The target is a copper-binding protein from Acidobacteriota.

Target sequence: MTRRACATVLLVALALTGISGHEKFKIVGSIVTVHATQLDVKAVDGATYEIDMNETMQVMQGLKKLPQSVLRPGLQVTVDALGHDMFDLEAVLVTLQQK

Starting minibinder: QNLLSSTELILIIKIIITIIVLIGLKNGKSSKEIILAVNSFIDLVLEKVPGITEKMLEQIMDIYIDAVDFLYEKDGKGKKKKKKQ

A model of the two together, with the target as the first chain:
């Protein structure tokens, strides 16, 4: 009983990772500007990305979850975003670089 | 050590996140509500589960990103933004 239920949930979990209409983007750089619904990040490649954000975006530093209010210009970050291309990005996770 | 292996723990976390997503969808919750519930579960894991490494956290957050992606796809919120310029 539990093995069949476990296998069913596992298959759905695998489908969760295998069914994606978006590409995953990882942007490493520094914050330029923090807007109400947008985060501007200057990537290490020299380009500035305008990344949409909303209240669900998570901010992490090491093992610590931080509020979005800690984000400000100059912080070094890695942004995990979802989108169809680099012009249509929504930030899901911001990881602050540890000192 | 009597704790689950990191691989088993990550699988259990993925299963629970998947259940949270499925129950939320069945109950008509919005994608934001479901994402916040998943975030609360992840907070609980980080607070209550000993021995979470940064590598394990990376794996957990990859699962979270996949869950967000899945919810956006199911909502049909894959509408393309108009390009500026």
């Amino acid at each position: 009983m539990t093995r069949r239920a476990c296998a069913t949930v596992l298959l759905v979990a695998l489908a969760l990772t295998g069914i994606s209409g978006h590409e995953k983007f990882k942007i490493v750089g520094s914050i330029v500007t923090v807007h109400a619904t947008q985060l501007d990040v200057k990537a290490v490649d020299g380009a500035t990305y305008e990344i949409d954000m909303n209240e669900t975006m998570q901010v992490m530093q090491g093992l610590k979850k931080l509020p979005q209010s800690v984000l400000r210009p100059g912080l070094q970050v890695t942004v995990d975003a979802l989108g169809h291309d680099m012009f249509d990005l929504e930030a899901v996770l911001v990881t602050l670089q540890q000192k | 050590q009597n704790l689950l292996s990191s691989t088993e723990l990550i699988l259990i976390i993925k299963i629970i996140i998947t259940i949270i997503v499925l129950i939320g969808l069945k109950n008509g919750k919005s994608s934001k509500e479901i994402i916040l519930a998943v975030n609360s579960f992840i907070d609980l894991v980080l607070e209550k589960v000993p021995g979470i490494t940064e590598k394990m956290l990376e794996q957990i957050m990859d699962i979270y990103i996949d869950a967000v992606d899945f919810l956006y796809e199911k909502d049909g919120k894959g509408k393309k933004k108009k390009k500026k310029q």

All structures and binding effects described here are computed predictions, not experimental measurements.

## Mutant 1

Q: What is the expected effect of the binder swaps Lys14Leu + Asp66Tyr?

A: They are expected to diminish binding, so the starting design remains the current lead. Binder Lys14 rests against target Ala13, while Asp66 touches target Thr17 and forms a salt bridge with Lys24. Neither replacement keeps a steady contact. Losing the charge pair is a plausible cost, though either swap could be responsible.

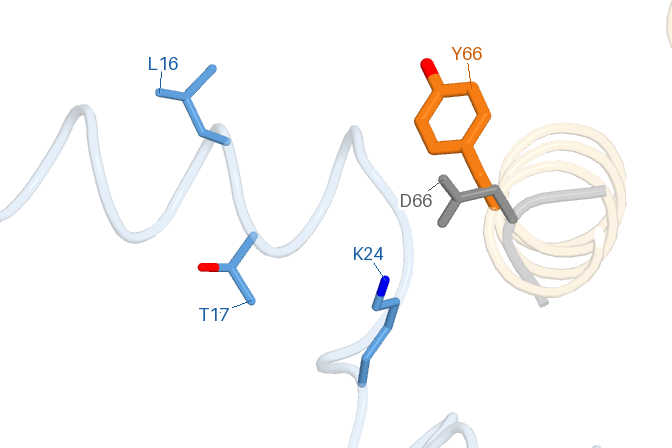
Asp66Tyr near target Thr17 and Lys24, with the old side chain gray, the new one orange and target residues blue. Dashes in these pictures mark polar contacts in a single prediction; the text follows the consensus of the predictions, so the two can differ.

## Mutant 2

Q: Would Asp43Trp + Glu54Asp + Tyr64His + Phe70Met bind better or worse than the current lead?

A: Neither: predicted binding is about the same, and the swaps are not kept. Binder Trp43 trades a salt bridge with target Lys65 for broader packing and a hydrogen bond to Gln58. However, binder Asp54 and Met70 lose target Leu63 and Leu16 respectively, and His64 lacks tyrosine's hydrogen bond to the target's Thr56 backbone. Gains and losses may cancel.

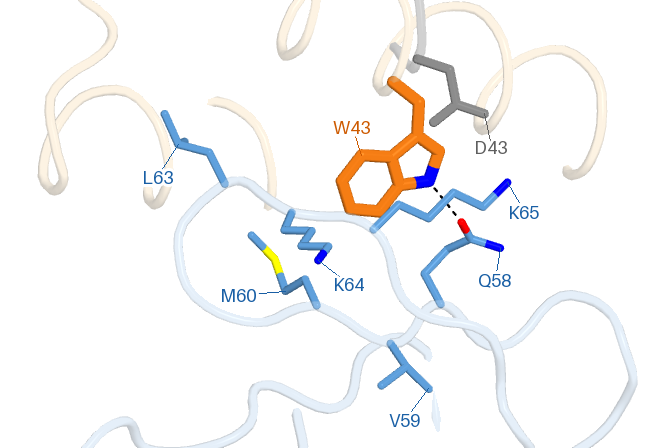
Asp43Trp with target Gln58, Met60, Lys64 and Lys65.

## Mutant 3

Q: Is Lys14Arg + Ile65Arg + Tyr72Phe likely to hurt the interaction?

A: Yes, the predicted damage is large. Binder Arg65 gains a salt bridge with target Asp80 but brings positive charge close to target Lys24, where uncharged isoleucine may fit better. Meanwhile, binder Phe72 loses target Leu82, and position 14 moves from target Ala13 to Thr17.

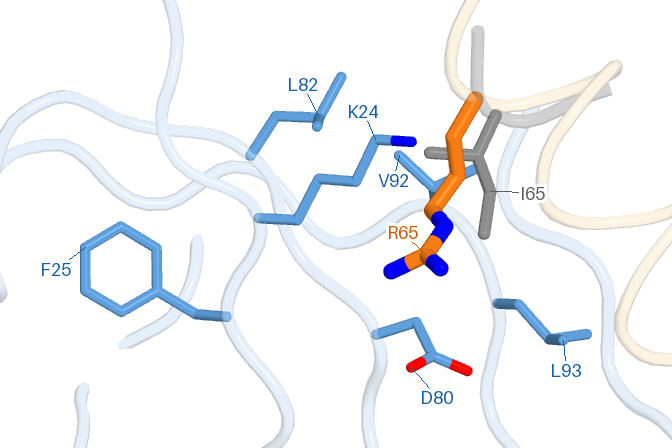
Ile65Arg with target Lys24, Asp80 and Val92.

## Mutant 4

Q: How would you characterise the effect of Ile19Val + Asn39His + Met61Ile + Tyr72Asn?

A: Very unfavourable: modelled binding suffers greatly. The binder's shorter Val19 loses target Val9, and Asn72 leaves target Leu82 and only grazes Glu90. Binder Tyr64 also loses its hold on target Thr56 and Gln58. These losses seem to outweigh His39 reaching target Lys65, even though Ile61 still meets target Leu93.

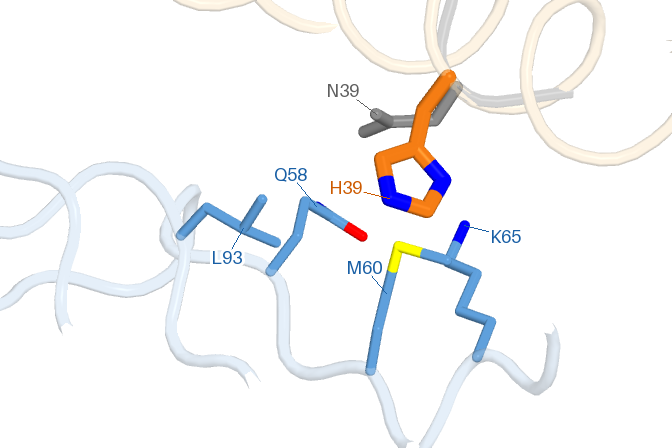
Asn39His near target Gln58 and Lys65, with the earlier binder superimposed on the new pose.

## Mutant 5

Q: What should Glu54Pro + Ala67Gly + Asp69Pro + Lys80Arg do to binding?

A: Binding is expected to fall sharply. The mutant cannot be placed reliably on the target, so its contacts are unknown. In the current lead, Asp69 hydrogen-bonds to target Ser20 and His22. Proline cannot replace those bonds, and both proline and glycine may destabilise the binder's third helix.

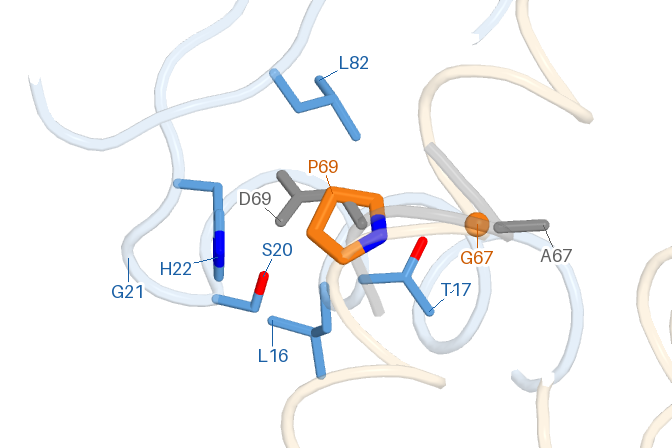
Asp69Pro + Ala67Gly with target Leu16, Ser20, His22 and Leu82.

## Mutant 6

Q: Would Leu57Lys + Met61Val + Ile65His bind better or worse than the current lead?

A: Far worse, by prediction, with no dependable binding arrangement. The binder's original Leu57 lies against target Met60 and Leu63, Met61 against target Leu93, and Ile65 against target Asp80 and Val92. Making this hydrophobic stripe more polar, and shortening its middle residue, probably spoils its match to a mostly nonpolar surface.

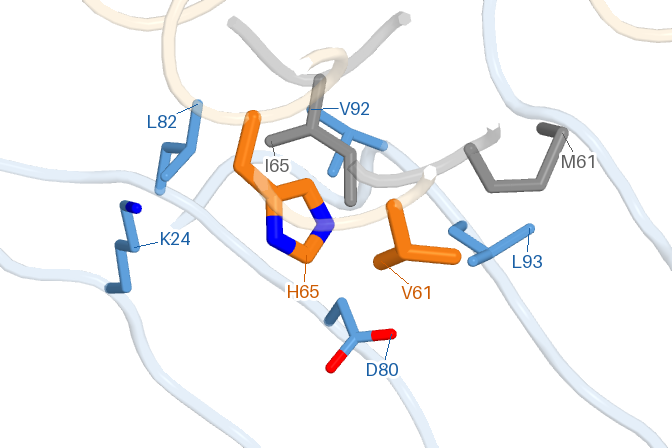
Ile65His + Met61Val with target Asp80, Val92 and Leu93.

## Mutant 7

Q: Is Leu11Asp + Lys14Arg + Met61Lys likely to harm binding?

A: Yes, severely, according to the prediction, which leaves the binder's position uncertain. Binder Leu11 and Met61 originally meet target Leu10 and Leu93 respectively. Burying charges against leucines is costly, which may explain the result.

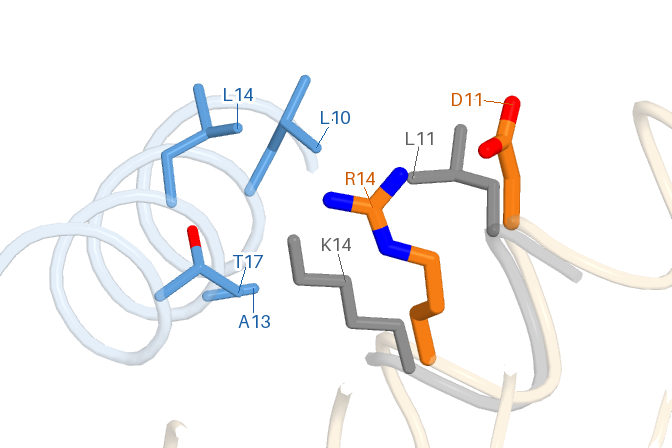
Lys14Arg + Leu11Asp, superimposed on the earlier design's pose, near target Leu10, Ala13 and Thr17.

## Mutant 8

Q: How does Met61Val + Asp66Trp affect the interaction?

A: Unfavourably: computed binding suffers. Binder Val61 still touches target Leu93, while Trp66 exchanges the salt bridge with target Lys24 for a hydrogen bond to the Leu16 backbone. Binder Thr18 and Glu54 also lose packing. As in mutant 1, an aromatic replacement for Asp66 accompanies a setback, suggesting that its charge matters.

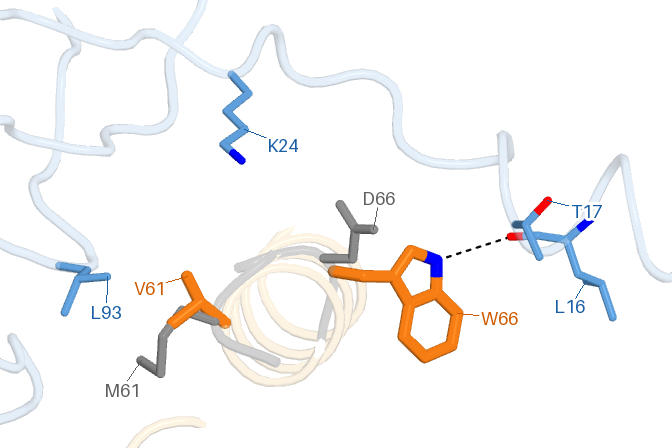
Asp66Trp + Met61Val with target Leu16, Lys24 and Leu93.

## Mutant 9

Q: What is the expected effect of Lys14Phe + Lys32Thr?

A: The pair is expected to weaken binding. Binder Phe14 keeps the contact with target Ala13, but the shorter Thr32 scarcely reaches target Thr56. Binder Asn39 also loses target Gln58, and Tyr64 its bond to target Thr56, so a looser fit along this stretch may be responsible.

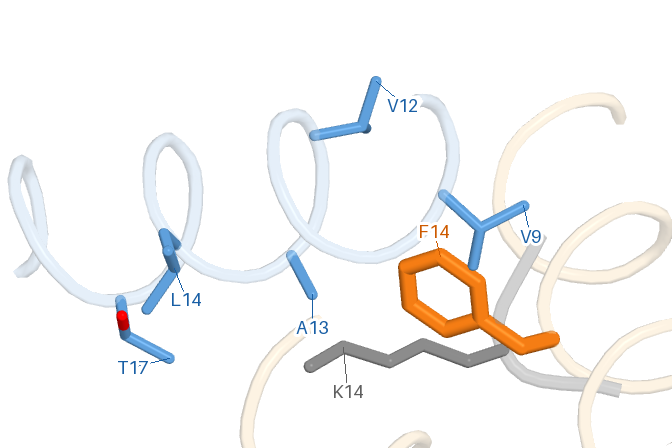
Lys14Phe with target Val12, Ala13 and Thr17.

## Mutant 10

Q: Would Lys14Arg + Asp43Glu + Tyr64Arg bind better or worse than the current lead?

A: Better, the prediction says, and this becomes the current lead. Binder Arg64 preserves tyrosine's packing and its bond to the target's Thr56 backbone, and adds a hydrogen bond to the backbone of target Val92. Arginine's long reach and hydrogen-bond donors suit backbone carbonyls, a plausible but unisolated cause. Binder Arg14 shifts to target Thr17, while Glu43 loses the salt bridge with target Lys65.

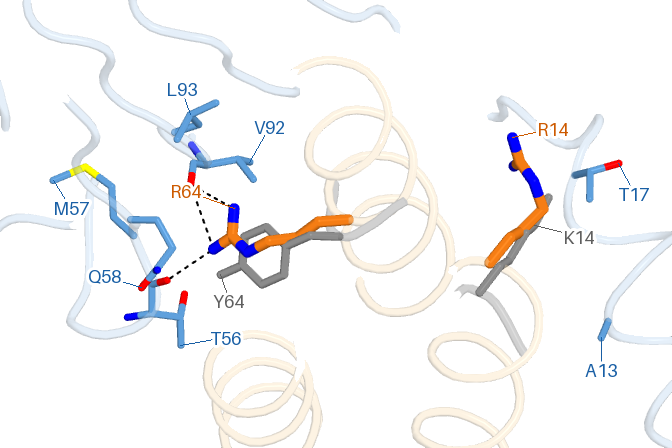
Tyr64Arg + Lys14Arg with target Thr17, Thr56, Gln58 and Val92.

## Mutant 11

Q: Is Ser6Glu + Ile65Leu likely to hurt the interaction?

A: No, it is predicted to help, and both swaps join the current lead. Binder position 6 has no steady target contact before or after. Leu65 keeps target Lys24 and Val92 but touches Leu82 in place of Asp80. Exchanging a charged neighbour for a nonpolar one probably suits a hydrophobic side chain.

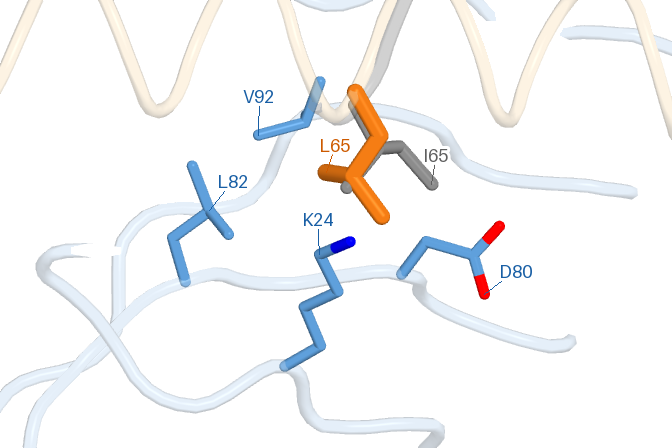
Ile65Leu with target Lys24, Asp80, Leu82 and Val92.

## Mutant 12

Q: How would you characterise the effect of Leu57Arg + Met61Asn?

A: Unfavourable: predicted binding declines. Both binder positions lose target Met60, although Asn61 gains a hydrogen bond to target Asp80. The binder shifts, and its Arg64 bonds to target Gln58 instead of the Thr56 backbone. New polar contacts apparently do not repay the lost hydrophobic packing.

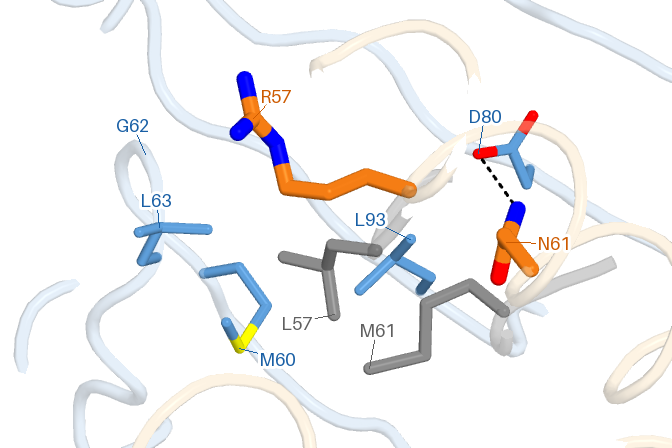
Leu57Arg + Met61Asn with target Met60, Leu63, Asp80 and Leu93.

## Mutant 13

Q: What should Leu4Phe + Tyr72Met + Glu73Asp + Gly76Glu do to binding?

A: The set is expected to enhance it, and all four swaps enter the current lead. The binder's flexible Met72 keeps target Leu82 and Glu90 and adds His22, to which binder Glu76 now hydrogen-bonds. Asp73 still rests on target Gly21, and position 4 makes no steady contact. Fuller engagement of target His22 is the likeliest explanation.

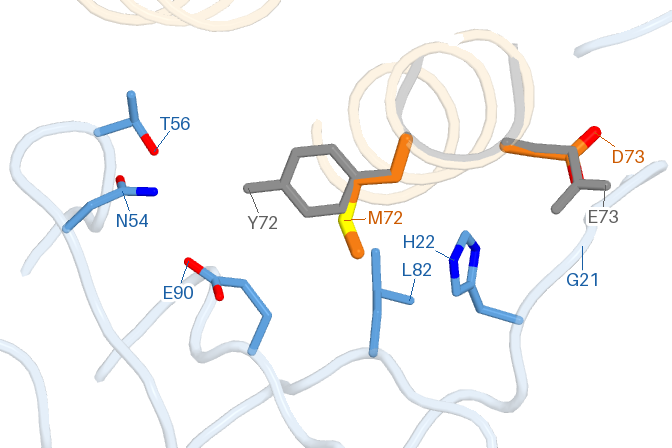
Tyr72Met + Glu73Asp with target Gly21, His22, Leu82 and Glu90.

## Mutant 14

Q: Would Ile52Tyr + Arg64Leu bind better or worse than the current lead?

A: It is predicted to bind far worse. Binder Leu64 touches target Val92, but its side chain cannot make arginine's bonds to the Thr56 and Val92 backbones. Tyr52 loses a faint contact with target Leu63, and binder Asn39 and Glu54 lose contacts too. The missing bonds probably matter, although mutant 2 suggests that losing the one to Thr56 can be offset.

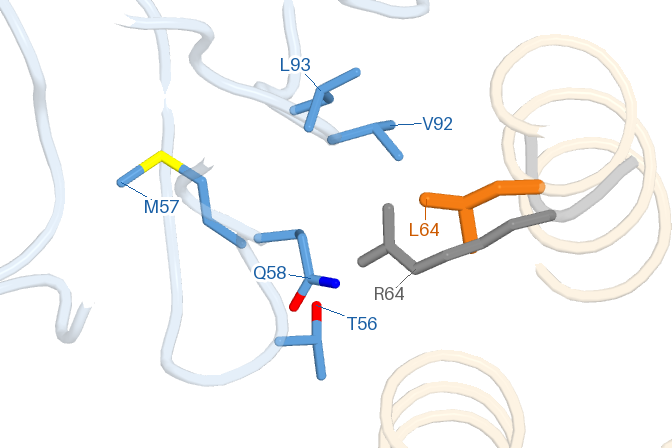
Arg64Leu with target Thr56, Gln58 and Val92.

## Mutant 15

Q: Is Thr18Tyr + Asn39Leu + Val68Trp + Asp69Tyr likely to harm binding?

A: Yes, the predicted loss is large, and no reliable complex emerges. The swaps remove the binder side chains that hydrogen-bond to target Thr56 and Gln58 (Asn39) and to the target's Ser20–His22 loop (Asp69). Bulky rings may also crowd the places where binder Thr18 meets target Leu11 and Val12, and Val68 meets target Leu82 and Val92.

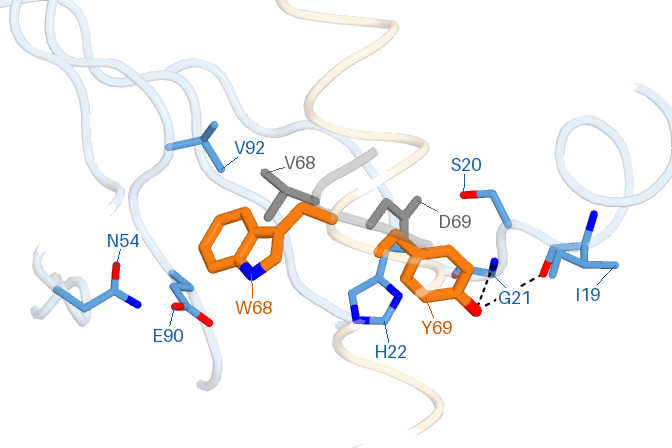
Asp69Tyr + Val68Trp with target Ser20, Gly21, His22 and Val92.

## Mutant 16

Q: How does Arg14Gln + Asn39Tyr + Leu65Gln + Val68Ile affect the interaction?

A: Very unfavourably: computed binding drops steeply, and the current lead stands. Without a trustworthy placement, only the old contacts offer clues. Binder Tyr39 may be too large to reproduce asparagine's hydrogen bonds, while polar Gln65 and larger Ile68 could disturb packing against target Leu82 and Val92.

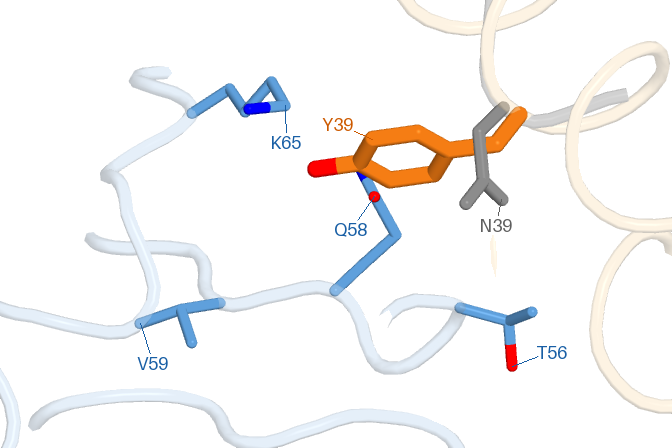
Asn39Tyr, superimposed on the earlier design's pose, near target Thr56 and Gln58.

## What the target wants

Mutant 13 is the overall best, with a confidently modelled interface and far better predicted binding than the start. It carries Leu4Phe + Ser6Glu + Lys14Arg + Asp43Glu + Tyr64Arg + Ile65Leu + Tyr72Met + Glu73Asp + Gly76Glu.

Final sequence: QNLFSETELILIIRIIITIIVLIGLKNGKSSKEIILAVNSFIELVLEKVPGITEKMLEQIMDIRLDAVDFLMDKDEKGKKKKKKQ

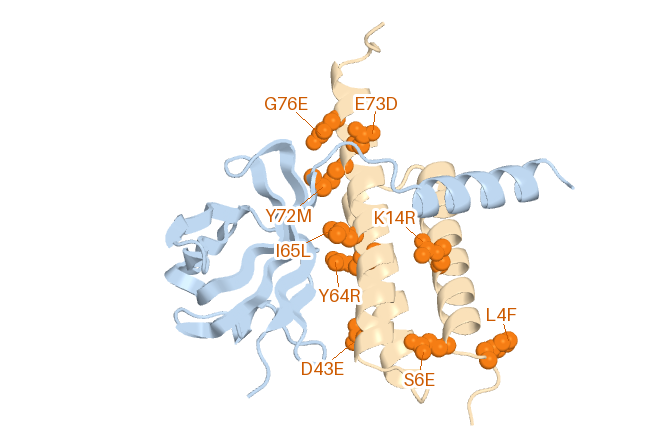
The final complex, with the target pale blue, the binder pale orange and side chains that differ from the start as orange spheres.

Every mutant combines swaps, so preferences at single positions are inferences. The predictions favour a hydrophobic stripe on the binder's third helix: Leu57 and Met61 for the target's Met60, Leu63 and Leu93 patch, Leu65 and Val68 for target Leu82 and Val92, and Met72 for target His22 and Leu82.

Around it, they favour well-placed polar groups: binder Arg64 for the target's Thr56 and Val92 backbones, Asn39 for target Thr56 and Gln58, Asp66 for target Lys24, and Asp69 and Glu76 for the target's His22 loop.

They disfavour charged or strongly polar residues in the stripe, aromatic rings at binder positions 39, 66 and 69, a purely nonpolar side chain at 64, and helix breakers in the middle of the third helix.